The target is the Lrp/AsnC ligand binding domain-containing protein from a Candidatus Bathyarchaeota archaeon.

Target sequence: MTKESNPHAFIMISCDPGTNEGLLNALWEVPEVIEAYAVYGIYDQMARVKTGTMAEFRELNARIRRLPNVRSTITMFID

Starting binder sequence: MLEGLAKLFKENKEEGREELKKALATGDRQKVLSAIVSFILKHAPREEAVKYLSYLFDAKKDDPKFDTTVEALLKAVN

A model of the two together, with the target as the first chain:
Amino acid sequence: MTKESNPHAFIMISCDPGTNEGLLNALWEVPEVIEAYAVYGIYDQMARVKTGTMAEFRELNARIRRLPNVRSTITMFID
Amino acid sequence: MLEGLAKLFKENKEEGREELKKALATGDRQKVLSAIVSFILKHAPREEAVKYLSYLFDAKKDDPKFDTTVEALLKAVN
């Protein structure tokens, strides 16, 4: 039985120093981002996201990676 | 799940105590949440991290459950 997936994930984001507040504000404006938090250590922010399809998720991830000062993202899908 | 998360903090006791203490001093629940999230991401294998984060984000919906979680982590690093 094949089901349509509704991807639900944590995306961890690294960004340039000094750009955290601006990026966090930008993430809040992204409709697929349910919530976002500043974090410390290896990553700078974590966003919880939901999309209707994996194609939409890939587009979202690319959009986030294109935001100013984003250096990298890592995705942790939620079962 | 809380037991596993507490063990993670206990295994990294000095860092866990320092980060939790710093966050709690702010009086800001979001900073406490951010500290716990950051600690999980640093110290847990990815598969376990997803489980701990999911537990944490469910617990934060309920103030008593979040408070109990924080108390357990504090005890583990005391």

All structures were modelled, and every gain, loss or preservation of binding was assessed by computation rather than measured.

## Mutant 1: position 54

The first mutation was S to A at position 54, in the binder's fourth helix, where serine grazed target F10 and I78. Predicted affinity was essentially unchanged, and the starting design was retained. Alanine still brushed F10, while binder V50 picked up a contact with I78. The serine hydroxyl apparently contributed little.

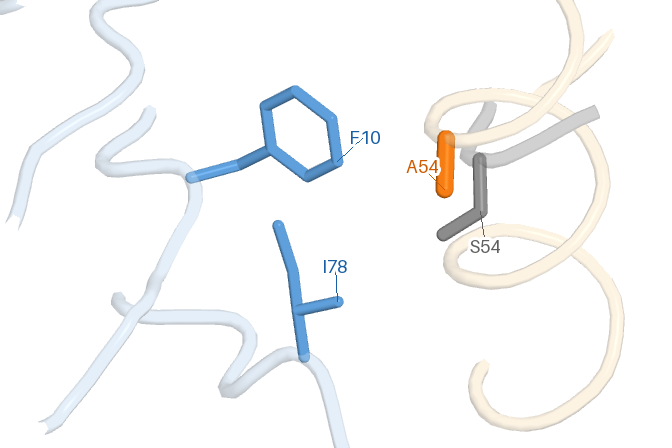
S to A at position 54 near target F10 and I78, with the old side chain gray, the new one orange and target residues blue. Dashes in these pictures mark polar contacts in a single prediction; a bond that most other predictions lack is treated as absent in the text.

## Mutant 2: position 46

Binder R46, also in helix 4, lay against target M76. Changing R to M at position 46 left predicted affinity about level, and the mutation was not kept. Methionine made the same contact, suggesting that the arginine's charge mattered little there.

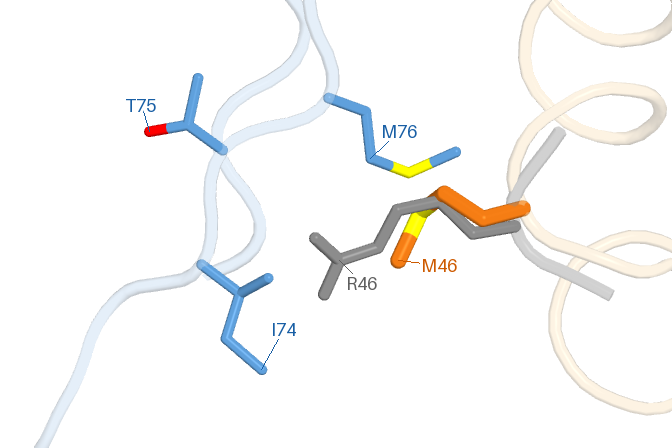
R to M at position 46, beside target I74, T75 and M76.

## Mutant 3: position 37

This mutant changed V to I at position 37 in helix 3, where valine touched target V39 and M46. Predicted affinity increased, making this the best design so far. Isoleucine kept both contacts and also reached target Y37. Its extra carbon probably filled hydrophobic space that valine had left open.

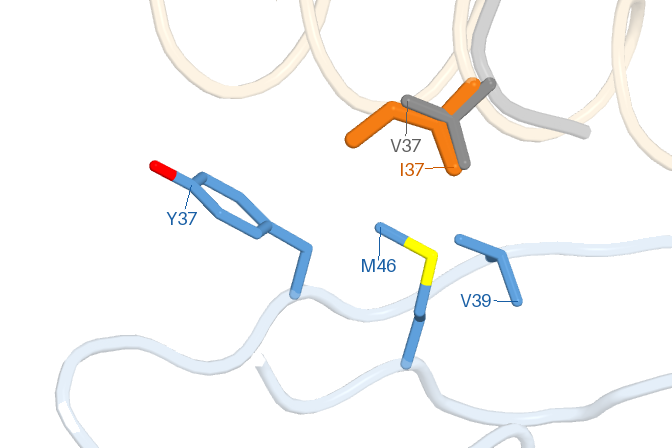
V to I at position 37, with target Y37, V39 and M46.

## Mutant 4: position 33

One helical turn away, binder L33 rested on target Y37. With L to I at position 33, predicted affinity increased again, and the mutation was carried forward. Isoleucine touched the same tyrosine, and binder K60 now leaned on it too. Since leucine and isoleucine are isomers, the benefit likely came from a shape better suited to the ring.

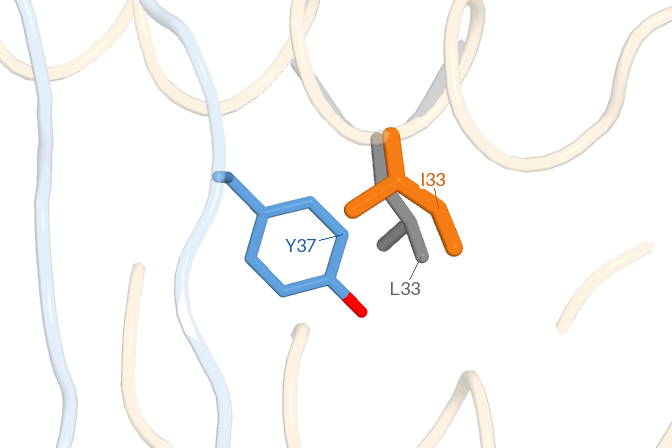
L to I at position 33, next to target Y37.

## Mutant 5: positions 34 and 38

Helix 3 received both S to F at position 34 and S to Y at position 38. Binder S34 had hydrogen-bonded to the backbone of target A38, while S38 had bonded to the backbone of target Y40 and nestled against that residue.

Predicted affinity decreased sharply, and the pair was discarded. The binder could no longer be placed reliably on the target. Aromatic rings probably lacked room so close to the target's backbone, although either mutation could have been responsible.

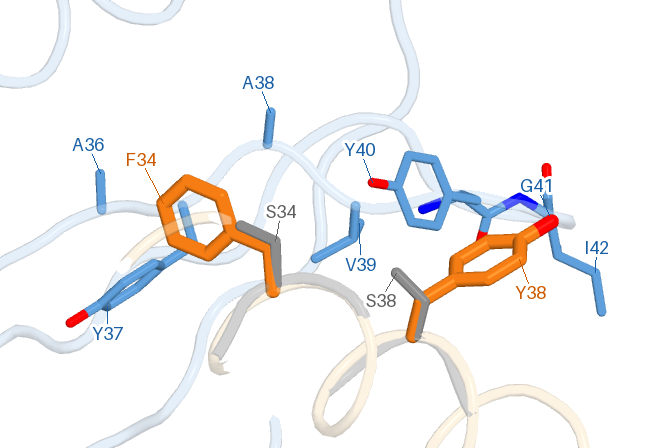
S to F at position 34 and S to Y at position 38, laid onto the earlier design's pose beside target residues A36 through I42.

## Mutant 6: position 46

Next came R to Q at position 46, replacing the arginine that touched target M76. Predicted affinity held steady, so arginine stayed. Glutamine met M76 as methionine had, implying that a long side chain sufficed whether charged, polar or nonpolar.

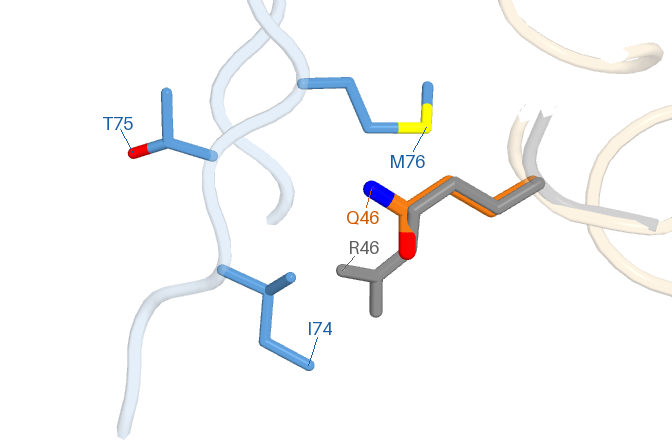
R to Q at position 46, beside target I74, T75 and M76.

## Mutant 7: position 57

The mutation F to H at position 57 altered a helix 4 residue that contacted target F10, E35, Y37, M46 and R48. A large decrease in predicted affinity followed, and the mutant was dropped.

Histidine formed hydrogen bonds with E35 and R48 and still lay against R48, but lost F10, Y37 and M46. The new bonds, which must compete with water, evidently could not repay the loss of hydrophobic burial.

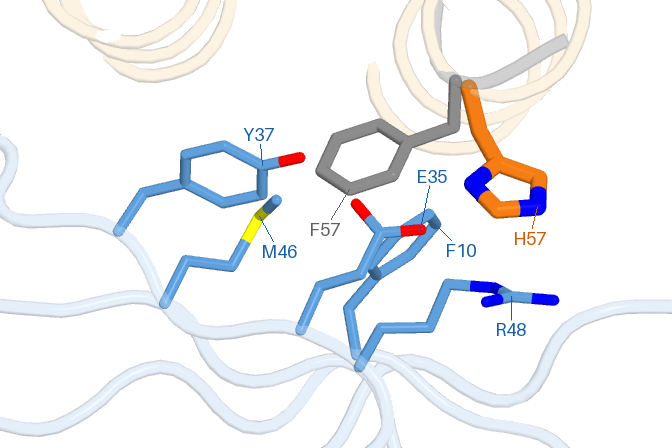
F to H at position 57, among target F10, E35, Y37, M46 and R48.

## Mutant 8: position 60

Binder K60, in helix 4, formed a salt bridge with target E35 and both hydrogen-bonded to and leaned on target Y37. On changing K to R at position 60, predicted affinity decreased, so lysine was retained. Arginine preserved the salt bridge and hydrogen bond but lost the packing against Y37. Its broad, flat end may have fitted less well beside the ring.

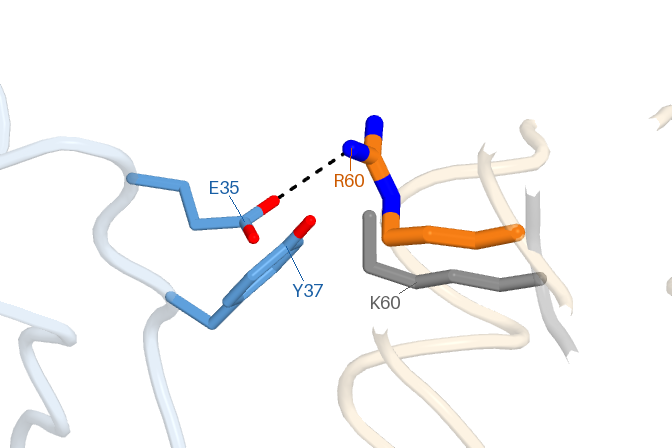
K to R at position 60, with target E35 and Y37.

## Mutant 9: position 30

This mutant carried Q to R at position 30 in helix 3, where glutamine only skimmed target Y37. Predicted affinity increased, and it became the best design so far. Arginine lay along Y37 and hydrogen-bonded to the backbone of target A36. Its greater length probably let it cover the ring while reaching the strand.

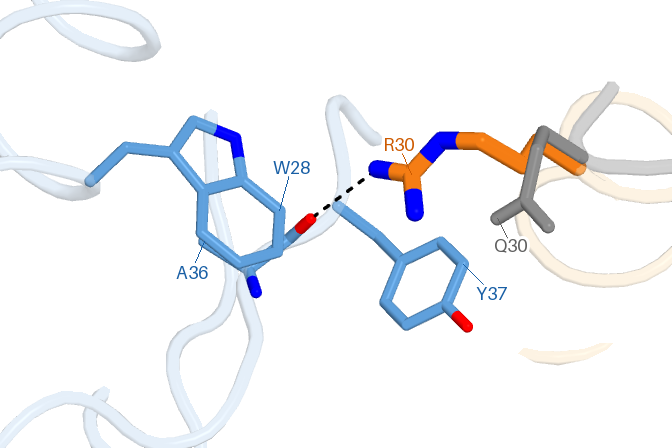
Q to R at position 30, near target W28, A36 and Y37.

## Mutant 10: positions 38 and 50

Here S to V at position 38 was combined with V to W at position 50. The serine had touched target Y40 and bonded to its backbone, and the valine, in helix 4, had contacted target M76.

Predicted affinity decreased steeply, and neither mutation was kept. Modelling gave no trustworthy arrangement of the complex. Valine lacks serine's hydroxyl and tryptophan may have crowded the surface around M76, but these effects could not be separated.

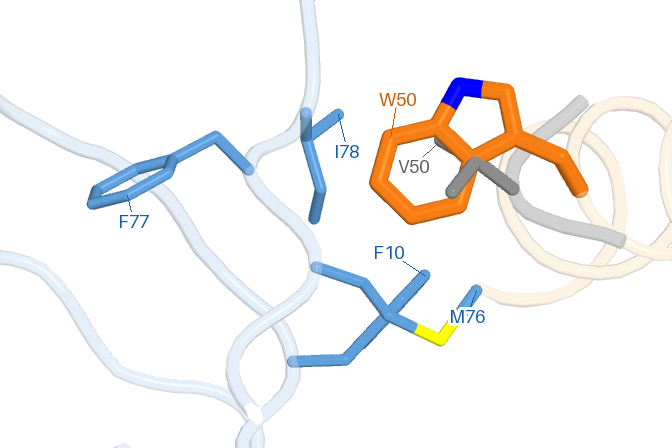
V to W at position 50, near target F10, M76, F77 and I78.

## Mutant 11: positions 33 and 38

The reversion I to L at position 33 was paired with S to T at position 38. These binder residues had contacted target Y37 and Y40, respectively. The result was a decrease in predicted affinity, and the pair was set aside.

Leucine still touched Y37, and threonine kept serine's contacts, including the backbone hydrogen bond. Elsewhere, binder L41 gained target V39, but binder E19 lost a hydrogen bond to Y40 and K60 lost its hold on Y37. Since leucine had already fared less well at position 33, threonine was not necessarily at fault.

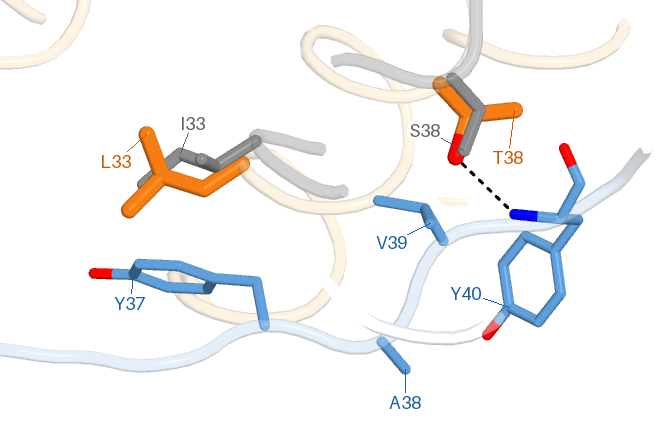
S to T at position 38 and I to L at position 33, with target Y37, A38, V39 and Y40.

## Mutant 12: positions 29 and 57

This mutant joined R to K at position 29 with F to M at position 57. Binder R29, in helix 3, had no persistent target contact, whereas F57 touched target F10, E35, Y37, M46 and R48. Predicted affinity increased, and both mutations entered the best design so far.

K29 likewise made no lasting contact. M57 kept all of phenylalanine's partners except R48, and binder K60 lost its hydrogen bond to Y37. A flexible hydrophobic chain may have suited the site better than a rigid ring, but neither mutation was tested alone.

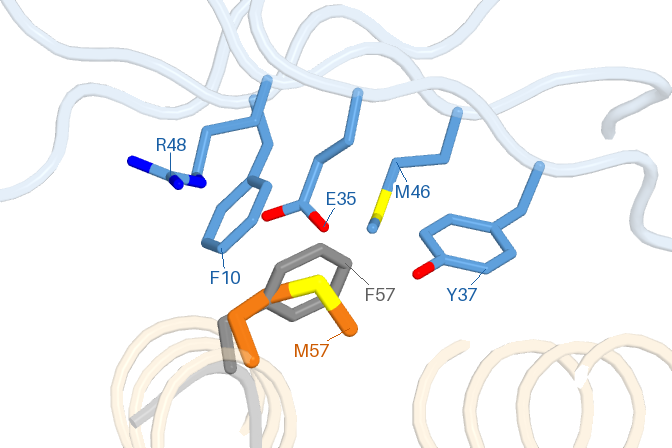
F to M at position 57, among target F10, E35, Y37, M46 and R48.

## Mutant 13: position 46

The mutation R to Q at position 46 was repeated in the new background, where arginine still touched target M76. Predicted affinity hardly moved, and arginine remained. Glutamine kept the contact and binder L41 also reached M76, with no evident benefit.

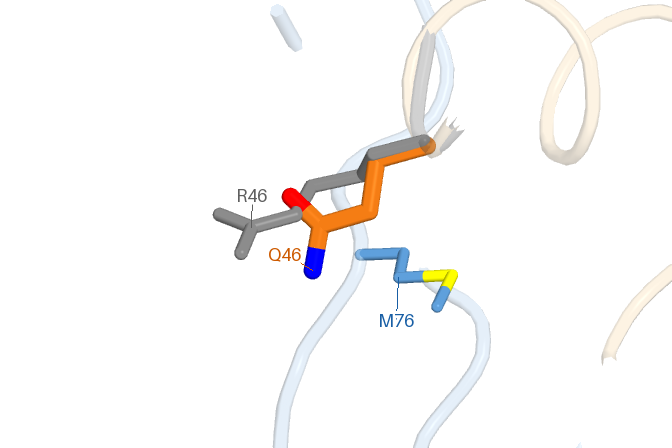
R to Q at position 46, against target M76.

## Mutant 14: position 54

Binder S54 had only glancing contact with target F10 and I78. Substituting S to T at position 54 preserved predicted affinity and was not adopted. Threonine grazed the same residues, so its added methyl group probably buried little surface.

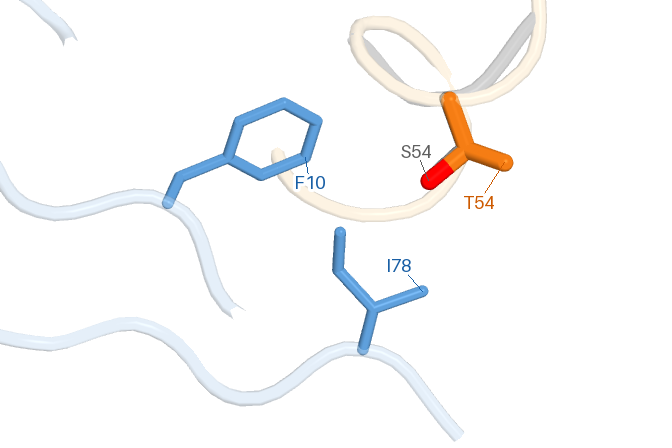
S to T at position 54, near target F10 and I78.

## Mutant 15: position 49

The next mutation, A to F at position 49, enlarged a helix 4 residue that just brushed target M76. Predicted affinity was about the same, and alanine was kept. The ring did settle against M76, but the fuller contact brought no gain, for reasons the contacts did not reveal.

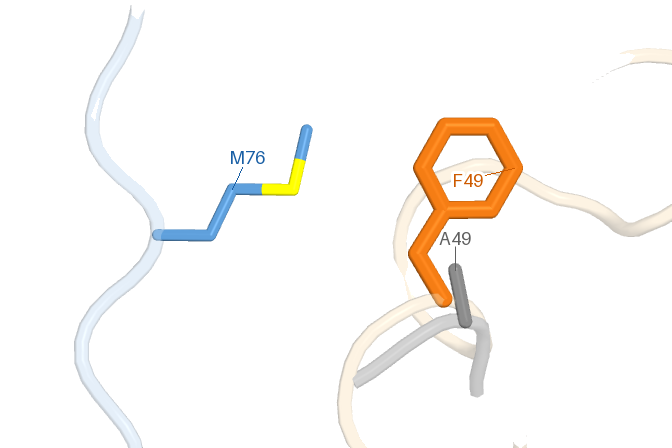
A to F at position 49, beside target M76.

## Mutant 16: position 21

In helix 2, K to E at position 21 reversed the charge of a residue with no regular target partner. No appreciable change in predicted affinity resulted, and the mutation was left out. Glutamate found no partner either, consistent with a position outside the interface.

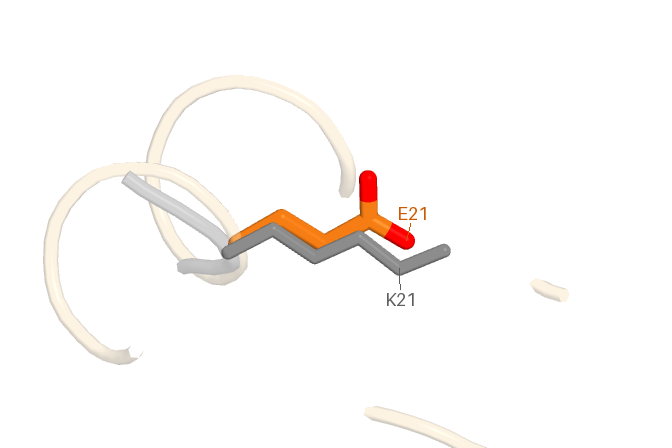
K to E at position 21, with no target residue close enough to draw.

## Mutant 17: position 16

Binder G16, also in helix 2, made no lasting contact with the target. With G to A at position 16, predicted affinity stayed level, and glycine was retained. Alanine also stayed clear, though binder K60 regained its hydrogen bond to target Y37. Neither that bond nor alanine's general preference for helices made a noticeable difference.

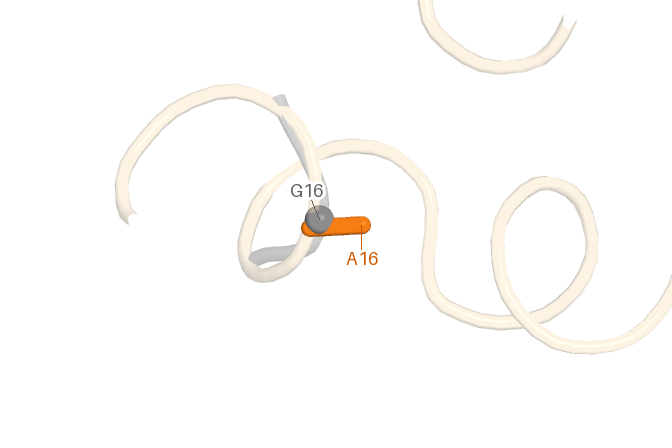
G to A at position 16, with no target residue near enough to show.

## Mutant 18: positions 53 and 57

In helix 4, L to M at position 53 accompanied M to F at position 57. Both original residues touched target F10 and M46, and M57 also met target E35 and Y37. Predicted affinity decreased, so the best design so far stood.

M53 kept F10 but lost target M46, F57 regained target R48, and binder L41 reached target Y43. The lost hydrophobic contact, the returning ring or both could have caused the decline.

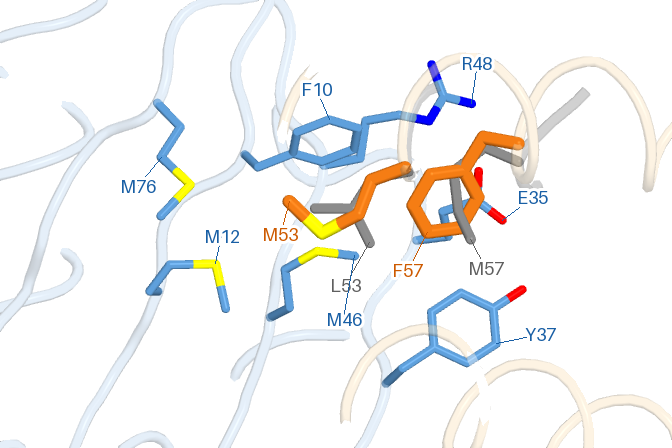
M to F at position 57 and L to M at position 53, with target F10, M12, E35, Y37, M46, R48 and M76.

## Mutant 19: position 53

The mutation L to F at position 53 replaced the leucine lying against target F10 and M46. Predicted affinity decreased, and leucine was kept. Phenylalanine touched the same residues, while binder L41 gained target V39 and Y43, and binder R46 bonded to the backbone of target T75. These additions did not explain the decrease, though they may have reflected a shift to accommodate the larger ring.

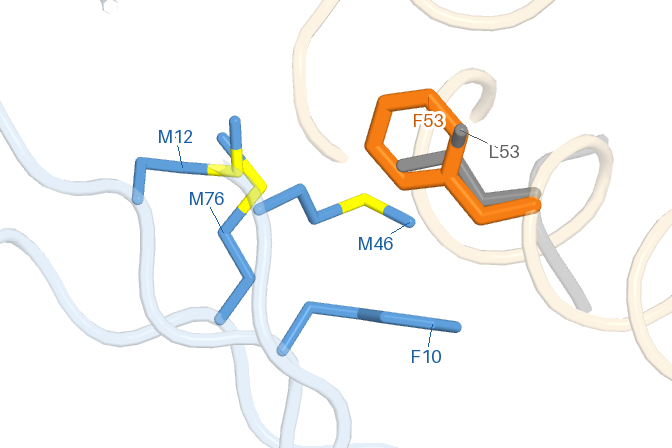
L to F at position 53, among target F10, M12, M46 and M76.

## What the target wants

The best design overall was mutant 12, whose predicted affinity was far above that of the start and whose interface was modelled with confidence. It carried R to K at position 29, Q to R at position 30, L to I at position 33, V to I at position 37 and F to M at position 57.

Final binder sequence: MLEGLAKLFKENKEEGREELKKALATGDKRKVISAIISFILKHAPREEAVKYLSYLMDAKKDDPKFDTTVEALLKAVN

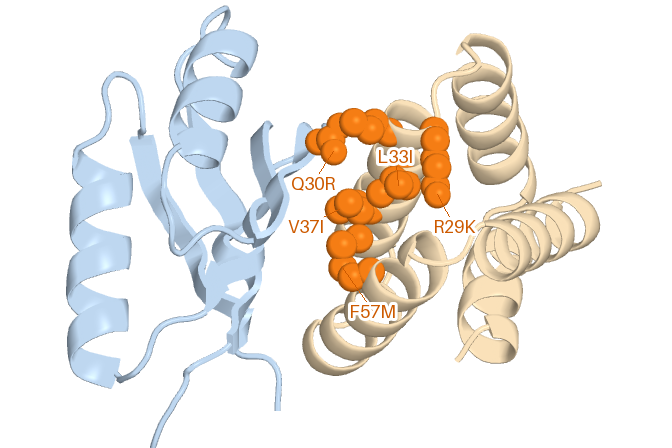
The whole final complex, with the target pale blue, the binder pale orange and side chains that differ from the start as orange spheres.

The predictions favored closely fitting aliphatic side chains from binder helices 3 and 4 over target F10, Y37, V39 and M46. That meant isoleucine at binder positions 33 and 37, leucine at 53 and, less certainly, methionine at 57. Binder L41 and V50 extended this surface to target M12, M76 and I78.

Among polar residues, the predictions favored arginine at binder position 30, reaching the backbone of target A36, and lysine at 60, pairing with target E35 while lying against Y37. Binder S34 and S38 bonded to the backbone of target A38 and Y40, and no mutant replacing either did as well, although all carried a second mutation.

Binder positions 16, 21, 46, 49 and 54 tolerated the substitutions tried without a predicted gain. The changes to avoid were histidine at 57, phenylalanine at 53, arginine at 60 and, judging only from paired mutations, bulky aromatic residues at 34, 38 and 50.